What makes a minibinder fit the TerB family protein from a Flavobacteriales bacterium?

The target here is a TerB family tellurite resistance protein from a Flavobacteriales bacterium, and the site poses a mixed chemical problem. Its helices present a long greasy surface built from leucine, isoleucine, alanine and phenylalanine side chains, including Leu21, Leu22, Phe25, Ile34, Leu45, Leu49, Ile80 and Leu81. Around that surface sit charged groups: Arg3, Arg4 and Glu10 towards one end, Glu48 and Lys72 elsewhere. A binder has to cover the grease without leaving the charges badly matched.

Target sequence: MERRDLIKDELERIGKAISQLLANFLALKTNGNIAMAIENTNKQLKEELDIDVELMLTLQQQVFAEYLESKKLTPQHIEILIDYFFETGSSLKDFHQERARIILNKALEMIDFINNNSKTYSFERKGKEDKIRELIRTLKN

The starting binder was a 63-residue protein with two helices joined by a short acidic loop. Helix 2 supplied most of the nonpolar contacts, while helix 1 and the loop placed several acids near the target's arginines.

Starting binder: SSPSKEELEEQLRELQRALERAKAILEAEENDDDDEEVIYFLKFVIIIIRMMIEVVEAALEQQ

Predicted complex (target, then binder):
């Protein structure tokens, strides 16, 4: 087995592990400074990777799709961004309900982006979409 | 209900193991300097793991 095949397998394992760690993190329902941690993380994403979460939250859907393409994000990157938005929106729902709604809707837009551009179906991604829509339904105006 | 100290400590250990593994792969790929997508993905993952560690550590300190 070549080194690049081993690295590819490891990256897939890391991606799945991150998804599980994010889900476990939400289940812990920790309240300590989650909003500050999210802000600091968004700052690091912008400074280190040129991923501007605050800008993403303002973009109309078509412009958002162009933004994702301009960053040359792979489907694997976008799956992790979906997980990050789902978990952070879930965590903020009781403190910043409108911001949580915006984040969760953007996660749905990223799911649409993958579905439209990859022409692949995923039971796991559909289940994630359903969970996000249900969470949005529980939010008050 | 609030998580127990033991639950938080277990989560922290899992996060720290994930962080160390991601950092090791990133170091190896940066020395090869041949796959920017892999390097970019690993840097992204590390930022996310550090966020989770920060929150869990803060929760543990308030125990």
């Amino acid at each position: 087995m070549e080194r690049r095949d081993l690295i590819k397998d490891e990256l897939e394992r890391i991606g799945k592990a991150i998804s599980q760690l994010l889900a476990n993190f939400l289940a812990l329902k920790t309240n300590g400074n989650i909003a500050m941690a999210i802000e600091n993380t968004n700052k690091q994403l912008k400074e280190e990777l040129d991923i501007d979460v605050e800008l993403m939250l303002t973009l109309q859907q078509q412009v958002f799709a162009e933004y994702l393409e301009s960053k040359k994000l792979t489907p694997q990157h976008i799956e992790i961004l979906i997980d990050y938005f789902f978990e952070t929106g879930s965590s903020l729902k009781d403190f910043h309900q409108e911001r949580a709604r915006i984040i969760l809707n953007k996660a749905l837009e990223m799911i649409d982006f993958i579905n439209n551009n990859s022409k692949t179906y995923s039971f796991e991604r559909k289940g994630k979409e359903d969970k996000i829509r249900e969470l949005i339904r529980t939010l008050k105006n | 209900s609030s998580p127990s100290k033991e639950e938080l400590e277990e989560q922290l250990r899992e996060l720290q193991r994930a962080l160390e593994r991601a950092k090791a792969i990133l170091e190896a790929e940066e020395n090869d300097d041949d796959d920017e997508e892999v390097i970019y993905f690993l840097k992204f993952v590390i930022i996310i793991i550090r966020m989770m560690i920060e929150v869990v550590e803060a929760a543990l300190e308030q125990q």

Structures and outcomes alike were computed, not measured, so read every effect below as a likely but unverified prediction from a structural model. Each round changed the baseline, meaning the best design so far, which at first was the starting binder.

The first round tried I47K, in the middle of helix 2. In terms of binding the target, I47K presumably made the binder far inferior to the baseline, so it was dropped. In the baseline, the binder's Ile47 sat against the target's Gln44, Leu45, Glu48 and Leu49. The model could not place Lys47 reliably, so there are no new contacts to compare. A likely reason is that a charged side chain pays a high price for entering a largely nonpolar contact.

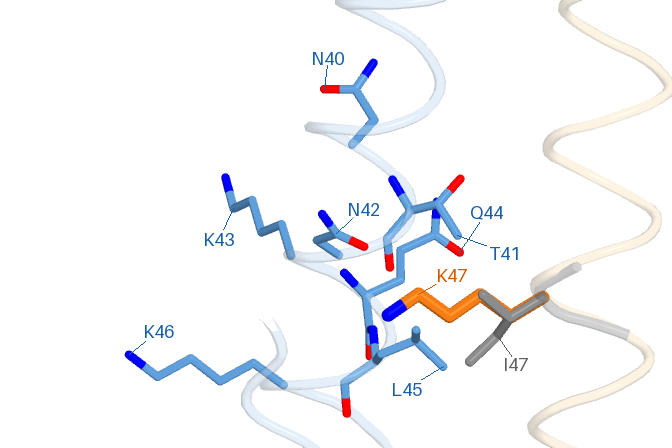
Close-up of I47K laid onto the earlier design's pose, with the old side chain in gray, the new one in orange and target residues including Gln44 and Leu45 in blue. Throughout, dashed lines are the polar contacts of just the one model drawn; the description keeps to bonds found in a majority of the models.

Next came R21K on helix 1 together with D34E in the loop. Binding by the R21K and D34E variant was predicted to resemble that of the baseline, which stayed unchanged. Arg21 of the binder had formed a salt bridge with the target's Glu10, and Lys21 kept it while also resting against that residue. Both sat near the target's Arg13, a like charge. Glu34 kept the salt bridge that Asp34 had made with the target's Arg4. Both swaps preserved charge, which probably explains the small effect.

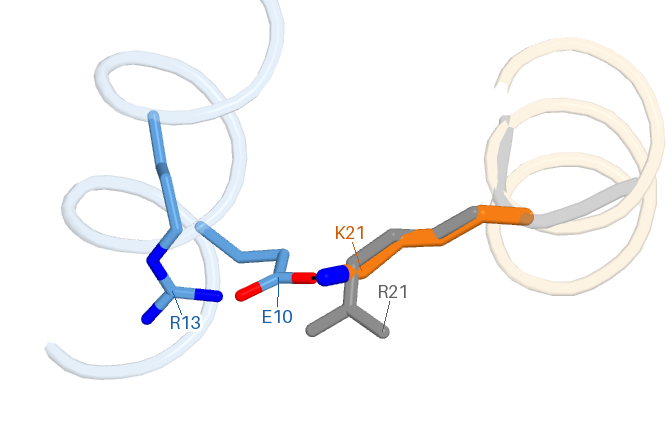
Close-up of R21K with the target's Glu10 and Arg13.

The following round tested I25L, on the face of helix 1 near the target's Glu10. Against the target, the I25L variant was predicted to perform on par with the baseline, and it was not carried forward. Ile25 had rested against Glu10; Leu25 did the same and also reached the target's Ile14. The two side chains are equally large and equally nonpolar, so a near-neutral result is plausible.

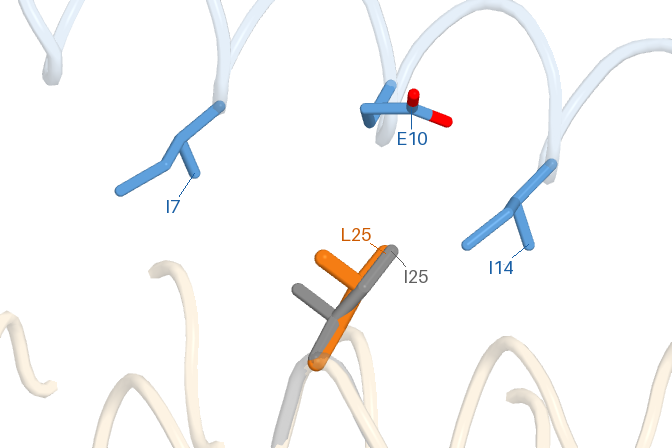
Close-up of I25L with the target's Ile7, Glu10 and Ile14.

E29G then removed an acidic side chain from helix 1. In terms of binding the target, E29G presumably left the binder on par with the baseline, which was kept. Glu29 had formed a salt bridge with the target's Arg3, and Gly29 made no lasting contact with the target at all. Elsewhere, the binder's Ile25 picked up the target's Ile14. The modelled salt bridge was apparently worth little overall, perhaps because other binder acids lay close by.

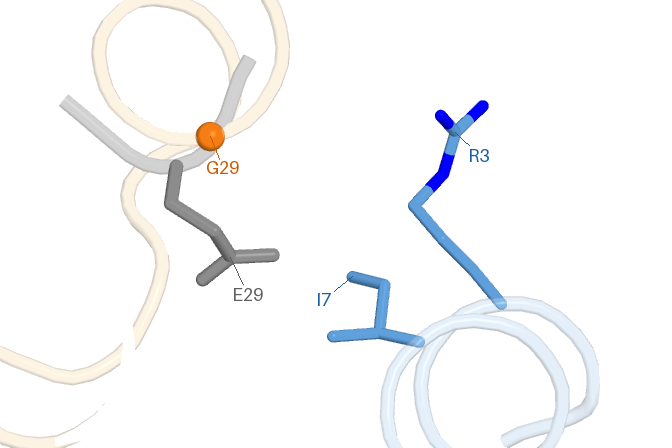
Close-up of E29G with the target's Arg3 and Ile7.

Two helix 2 positions changed together in the next round, F41M and I47V. Binding by the F41M and I47V variant was predicted to trail that of the baseline, so neither mutation was kept. Phe41 had covered the target's Leu11, Gln76, His77 and Ile80, with its backbone hydrogen-bonded to His77. Met41 lost both Ile80 and that hydrogen bond. Val47 kept Gln44 and Leu45 but lost Glu48 and Leu49. Valine is smaller than isoleucine, which fits the lost reach, but the round cannot say which mutation did the harm.

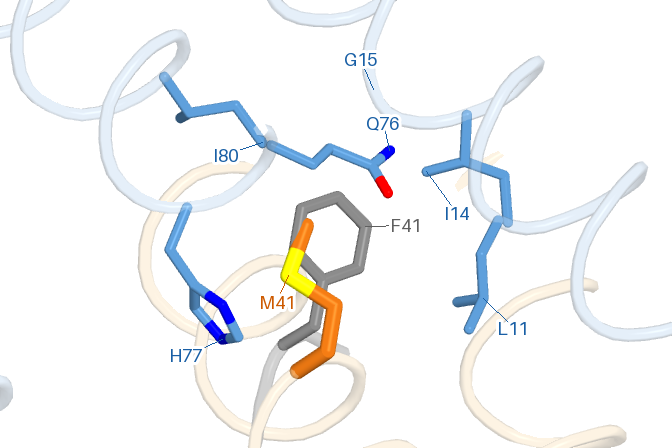
Close-up of F41M with target residues including Leu11, Gln76, His77 and Ile80.

I25A on helix 1 was then paired with K43E on helix 2. Against the target, the I25A and K43E variant was predicted to perform far worse than the baseline, which stood. Ile25 had contacted the target's Glu10, and Lys43 had lain against the target's Leu49. Neither new side chain could be placed with confidence, so the contacts do not explain the drop. Alanine offers much less nonpolar surface than isoleucine, and K43E reverses a charge; either could have contributed.

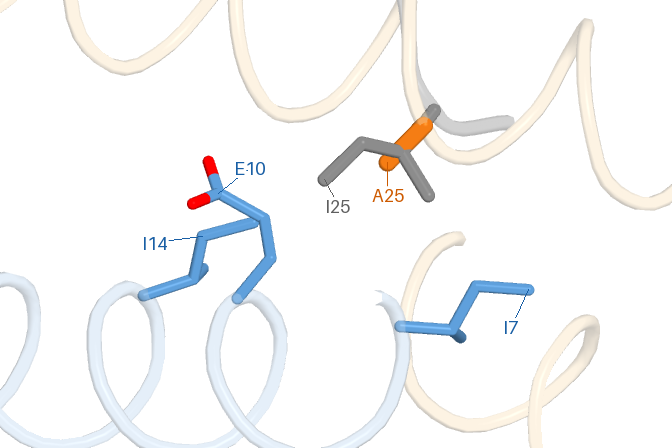
Close-up of I25A with the target's Ile7, Glu10 and Ile14.

Position 41 came up again as F41T, this time with A59Y near the end of helix 2. In terms of binding the target, F41T plus A59Y presumably made a binder on par with the baseline, and the baseline was retained. Thr41 kept contact with the target's Leu11 and His77, and hydrogen-bonded to His77, but gave up Gln76 and Ile80. Tyr59 kept Ala59's contact with the target's Thr30 and added Leu28. The larger tyrosine may have made up for surface lost at position 41, though the two effects cannot be separated.

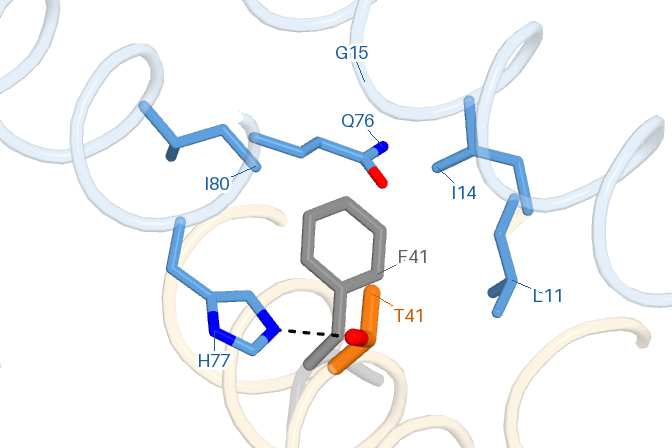
Close-up of F41T with target residues including Leu11, Gln76, His77 and Ile80.

E29N revisited the acid on helix 1. Binding by the E29N variant was predicted to resemble that of the baseline, so nothing was carried forward. The salt bridge from Glu29 to the target's Arg3 became a hydrogen bond from Asn29 to the same residue. Asparagine is polar but uncharged. Since glycine at this position was also about neutral, the prediction seems to depend little on what the side chain does here.

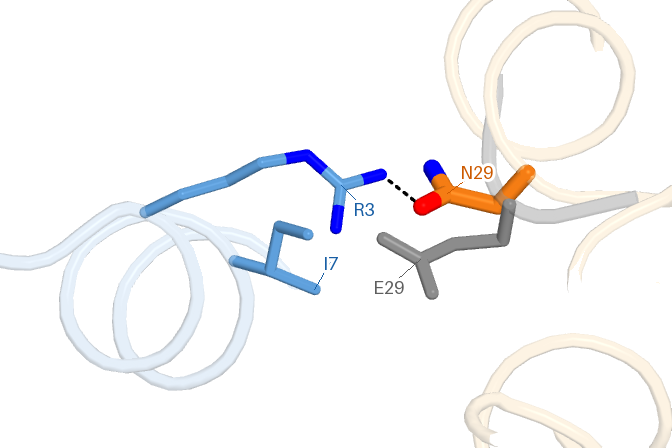
Close-up of E29N with the target's Arg3 and Ile7.

Two helix 1 mutations were made together next, A18L and D32I. Against the target, the A18L and D32I variant was predicted to perform better than the baseline, and both mutations were carried forward. Ala18 had only brushed the target's Leu21, whereas Leu18 sat firmly against Ile14 and Ala17. Asp32 had formed a salt bridge with the target's Arg3; Ile32 gave that up but still lay against the arginine. The binder's Gln11 lost its contacts with the target's Leu21 and Leu28. More nonpolar cover is a reasonable explanation, but the gain belongs to the pair, not to either mutation alone.

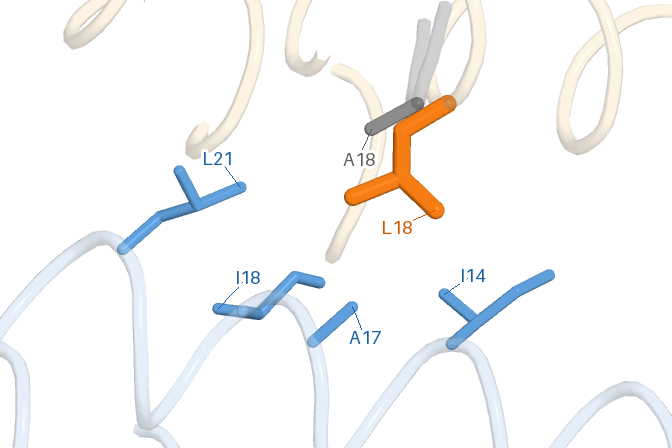
Close-up of A18L with the target's Ile14, Ala17, Ile18 and Leu21.

With that new baseline, I25F was combined with E37A at the start of helix 2. In terms of binding the target, I25F plus E37A presumably made the binder inferior to the baseline, and neither was kept. Phe25 touched more of the target than Ile25 had, reaching Ile7, Leu11 and Ile14 as well as Glu10. Glu37 had lain against the target's Thr74, while Ala37 made only a slight contact with His77. The extra contacts at position 25 did not bring a better prediction, and the contacts alone do not show why.

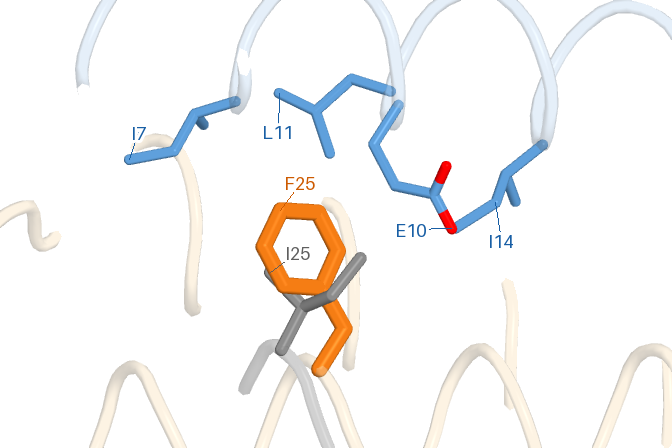
Close-up of I25F with the target's Ile7, Glu10, Leu11 and Ile14.

I47L gave a cleaner test of position 47, with nothing else changed. Binding by the I47L variant was predicted to trail that of the baseline, so Ile47 stayed. Leu47 still met the target's Gln44, Leu45 and Leu49 but lost Glu48, and the neighboring Val45 of the binder lost its contact with the target's Ile14. Leucine and isoleucine are the same size and differ only in where they branch, so the shape of the side chain probably matters here, not just its greasiness.

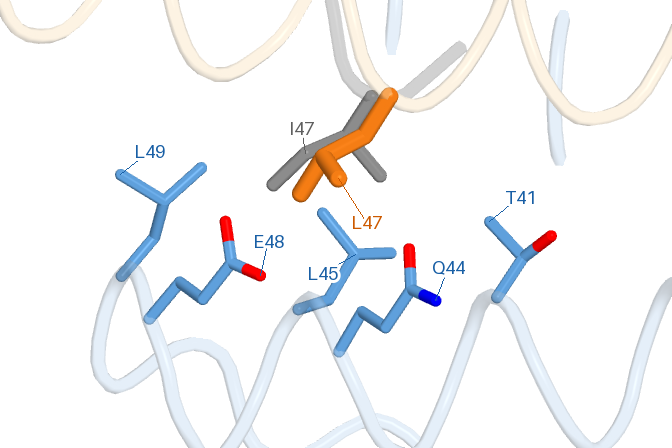
Close-up of I47L with target residues including Gln44, Leu45, Glu48 and Leu49.

Q11N on helix 1 and V45P on helix 2 were tried together. Against the target, the Q11N and V45P variant was predicted to perform worse than the baseline, which was left as it was. Position 11 made only faint contacts before and after. Val45 had sat against the target's Ile14 and Ile18, and Pro45 merely grazed them. The binder's Val38 also lost the target's Leu11, and Tyr40 lost Ile51. Proline tends to disrupt the middle of a helix, which makes V45P the likelier culprit, though the round does not isolate it.

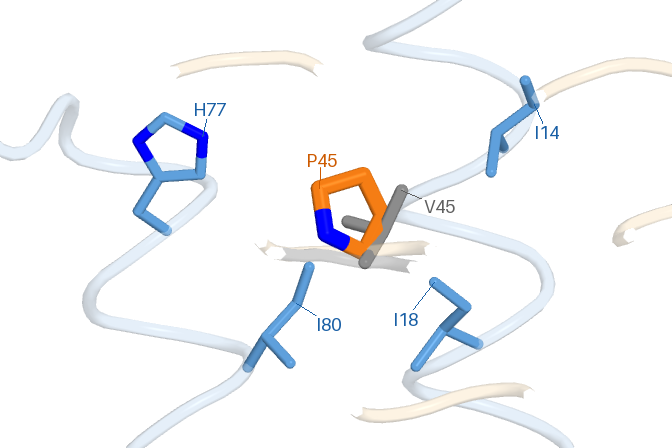
Close-up of V45P with the target's Ile14, Ile18, His77 and Ile80.

D35E made a small change in the acidic loop. In terms of binding the target, D35E presumably left the binder on par with the baseline, and Asp35 was retained. Asp35 had formed a salt bridge with the target's Arg4, and Glu35 formed the same one. The charge was unchanged and the side chain only slightly longer, so a neutral result makes sense.

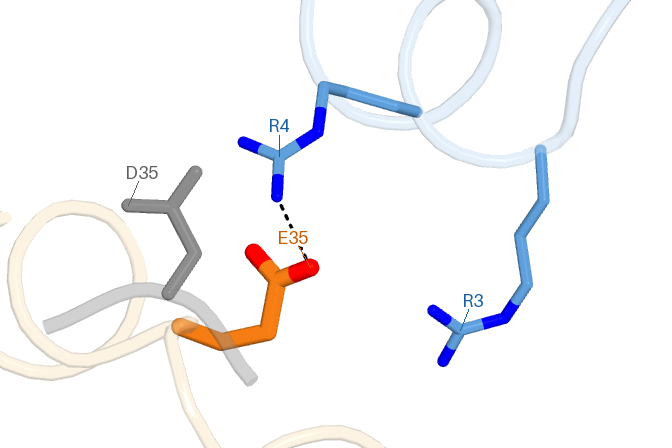
Close-up of D35E with the target's Arg3 and Arg4.

P3Y, near the start of the binder, was then paired with I47S. Binding by the P3Y and I47S variant was predicted to trail that of the baseline by a large margin, and both were discarded. Tyr3 actually gained contacts: Pro3 had touched only the target's Leu28, while Tyr3 added Asn24 and Ala27, plus a hydrogen bond to the backbone of Asn24. Ser47, however, kept only weak contact with the target's Thr41, Gln44, Leu45 and Glu48. Serine is small and polar, a likely poor replacement for isoleucine at this spot, although the two mutations were not tested apart.

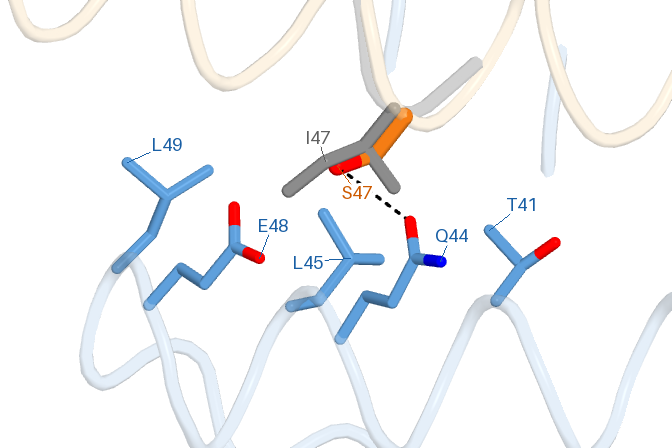
Close-up of I47S with target residues including Gln44, Leu45, Glu48 and Leu49.

M51F changed a single residue in the second half of helix 2. Against the target, the M51F variant was predicted to perform better than the baseline, and M51F was carried forward. Met51 had contacted the target's Phe25, Ala37, Thr41 and Tyr84. Phe51 let go of Phe25 but kept the other three and added Ile34, Ile38 and Thr88. Nearby, the binder's Glu54 gained a hydrogen bond to the target's Asn40. A bulky aromatic ring probably covers this mostly nonpolar patch more fully.

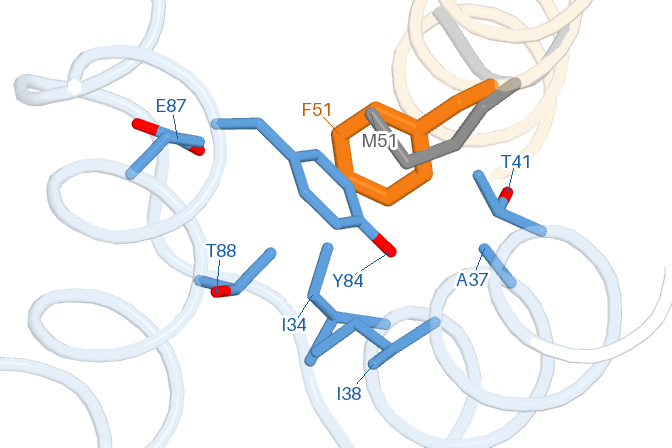
Close-up of M51F with target residues including Ile34, Ile38, Tyr84 and Thr88.

L15A and V45A then trimmed one residue on each helix. In terms of binding the target, L15A plus V45A presumably made a binder on par with the baseline, which did not change. Leu15 had sat against the target's Leu21, and Val45 against Ile14 and Ile18; both alanines only skimmed those same residues. The weaker contacts would suggest a loss, so they do not explain the result. It does suggest that the earlier trouble with V45P was not simply a matter of lost side-chain size.

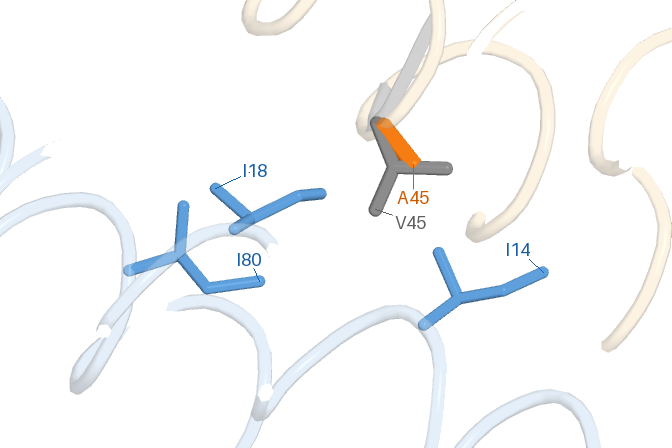
Close-up of V45A with the target's Ile14, Ile18 and Ile80.

D35Y put an aromatic residue into the acidic loop. Binding by the D35Y variant was predicted to resemble that of the baseline, and Asp35 stayed. By this point Asp35 made only a faint contact with the target's Arg4. Tyr35 settled against the target's Ile7 instead, while the neighboring Asp34 lost its salt bridge with Arg3. A nonpolar gain may have balanced an electrostatic loss.

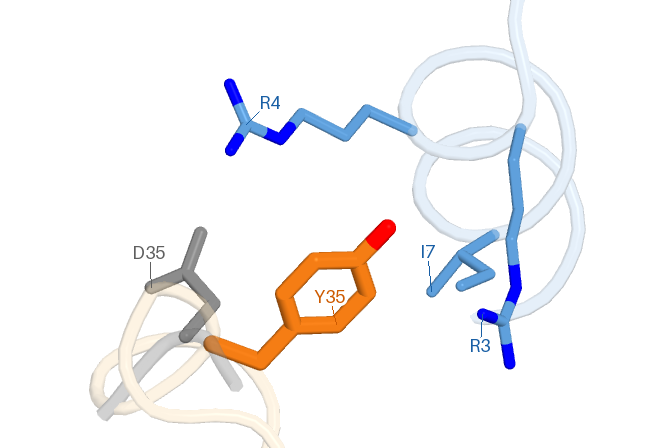
Close-up of D35Y with the target's Arg3, Arg4 and Ile7.

The next round joined D34F in the loop with F44W in helix 2. Against the target, the D34F and F44W variant was predicted to perform worse than the baseline, so neither was adopted. Asp34 had formed salt bridges with the target's Arg3 and Arg4, while Phe34 made no lasting contact. Trp44 kept the target's Leu45, Leu49, His77, Ile80 and Leu81 but lost Ile51, and the binder's Tyr40 lost its hydrogen bond to the backbone of Leu49. Losing the negative charge beside two arginines is one plausible cause; the larger ring at position 44 is another.

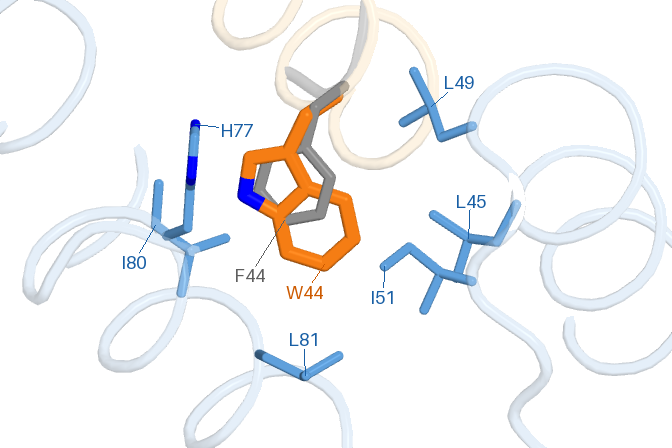
Close-up of F44W with target residues including Leu45, Leu49, Ile51 and Ile80.

Q11F and I25L, both on helix 1, were also tried together. In terms of binding the target, Q11F plus I25L presumably left the binder on par with the baseline, and neither was kept. Gln11 had barely met the target's Asn24 and Phe25, whereas Phe11 rested against Leu21, Phe25 and Leu28. Leu25 kept Ile25's contact with Glu10. The binder's Glu14 lost its contact with the target's Leu21, which may have offset part of the gain.

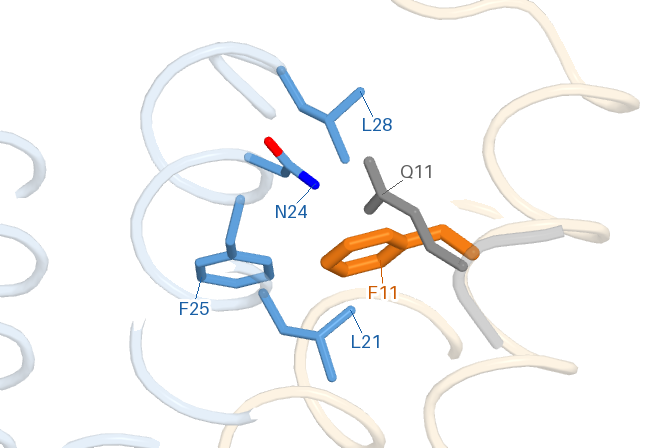
Close-up of Q11F with the target's Leu21, Asn24, Phe25 and Leu28.

The best design overall was therefore the starting binder plus A18L, D32I and M51F, and it was predicted to bind far better than the start.

Final binder: SSPSKEELEEQLRELQRLLERAKAILEAEENIDDDEEVIYFLKFVIIIIRFMIEVVEAALEQQ

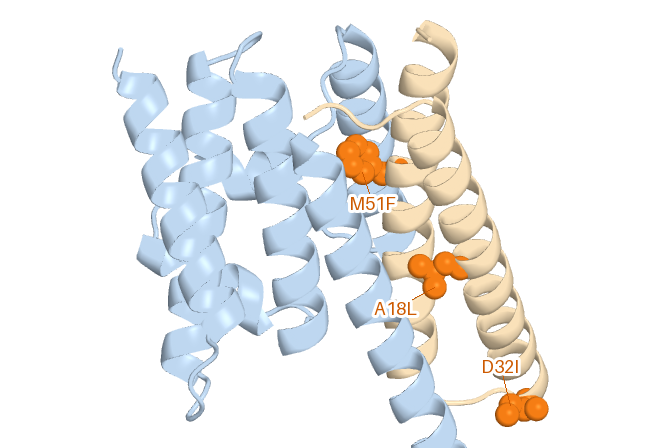
The whole final complex, with the target in pale blue, the binder in pale orange and the side chains that differ from the start as orange spheres.

So what does this target want from a binder? The predictions favor a helix 2 that lays a continuous nonpolar face on the target. Position 47 is the clearest case: isoleucine was favored, leucine alone was worse, and lysine alone was far worse. Valine and serine also appeared in losing variants, though each came with a second mutation. Position 51 favors a large aromatic, with phenylalanine ahead of methionine. Phenylalanine at position 44 is a sensible default, since the only alternative tried, tryptophan, came in a losing pair. Position 41 is less settled: threonine was tolerated alongside A59Y, while methionine lost alongside I47V.

On helix 1, the predictions favor leucine at 18 together with isoleucine at 32, as a pair. Position 25 accepts isoleucine or leucine; alanine and phenylalanine both appeared in losing pairs, so they are riskier. Position 45 tolerated alanine alongside L15A, but proline in the middle of that helix is best avoided.

The charged rim looks more forgiving. A positive charge at position 21 suits the target's Glu10, and lysine did as well as arginine when tried with D34E. Acids near Arg3 and Arg4 are reasonable, but no single one looked essential: position 29 tolerated glycine and asparagine, and position 35 tolerated glutamate and tyrosine. Keeping an acid at position 34 is the cautious choice, because phenylalanine there was part of a losing pair.

The broader lesson is that more contacts did not always mean a better prediction. The predictions favor filling the nonpolar surface with side chains of the right shape, and keeping charged or small polar groups out of its center.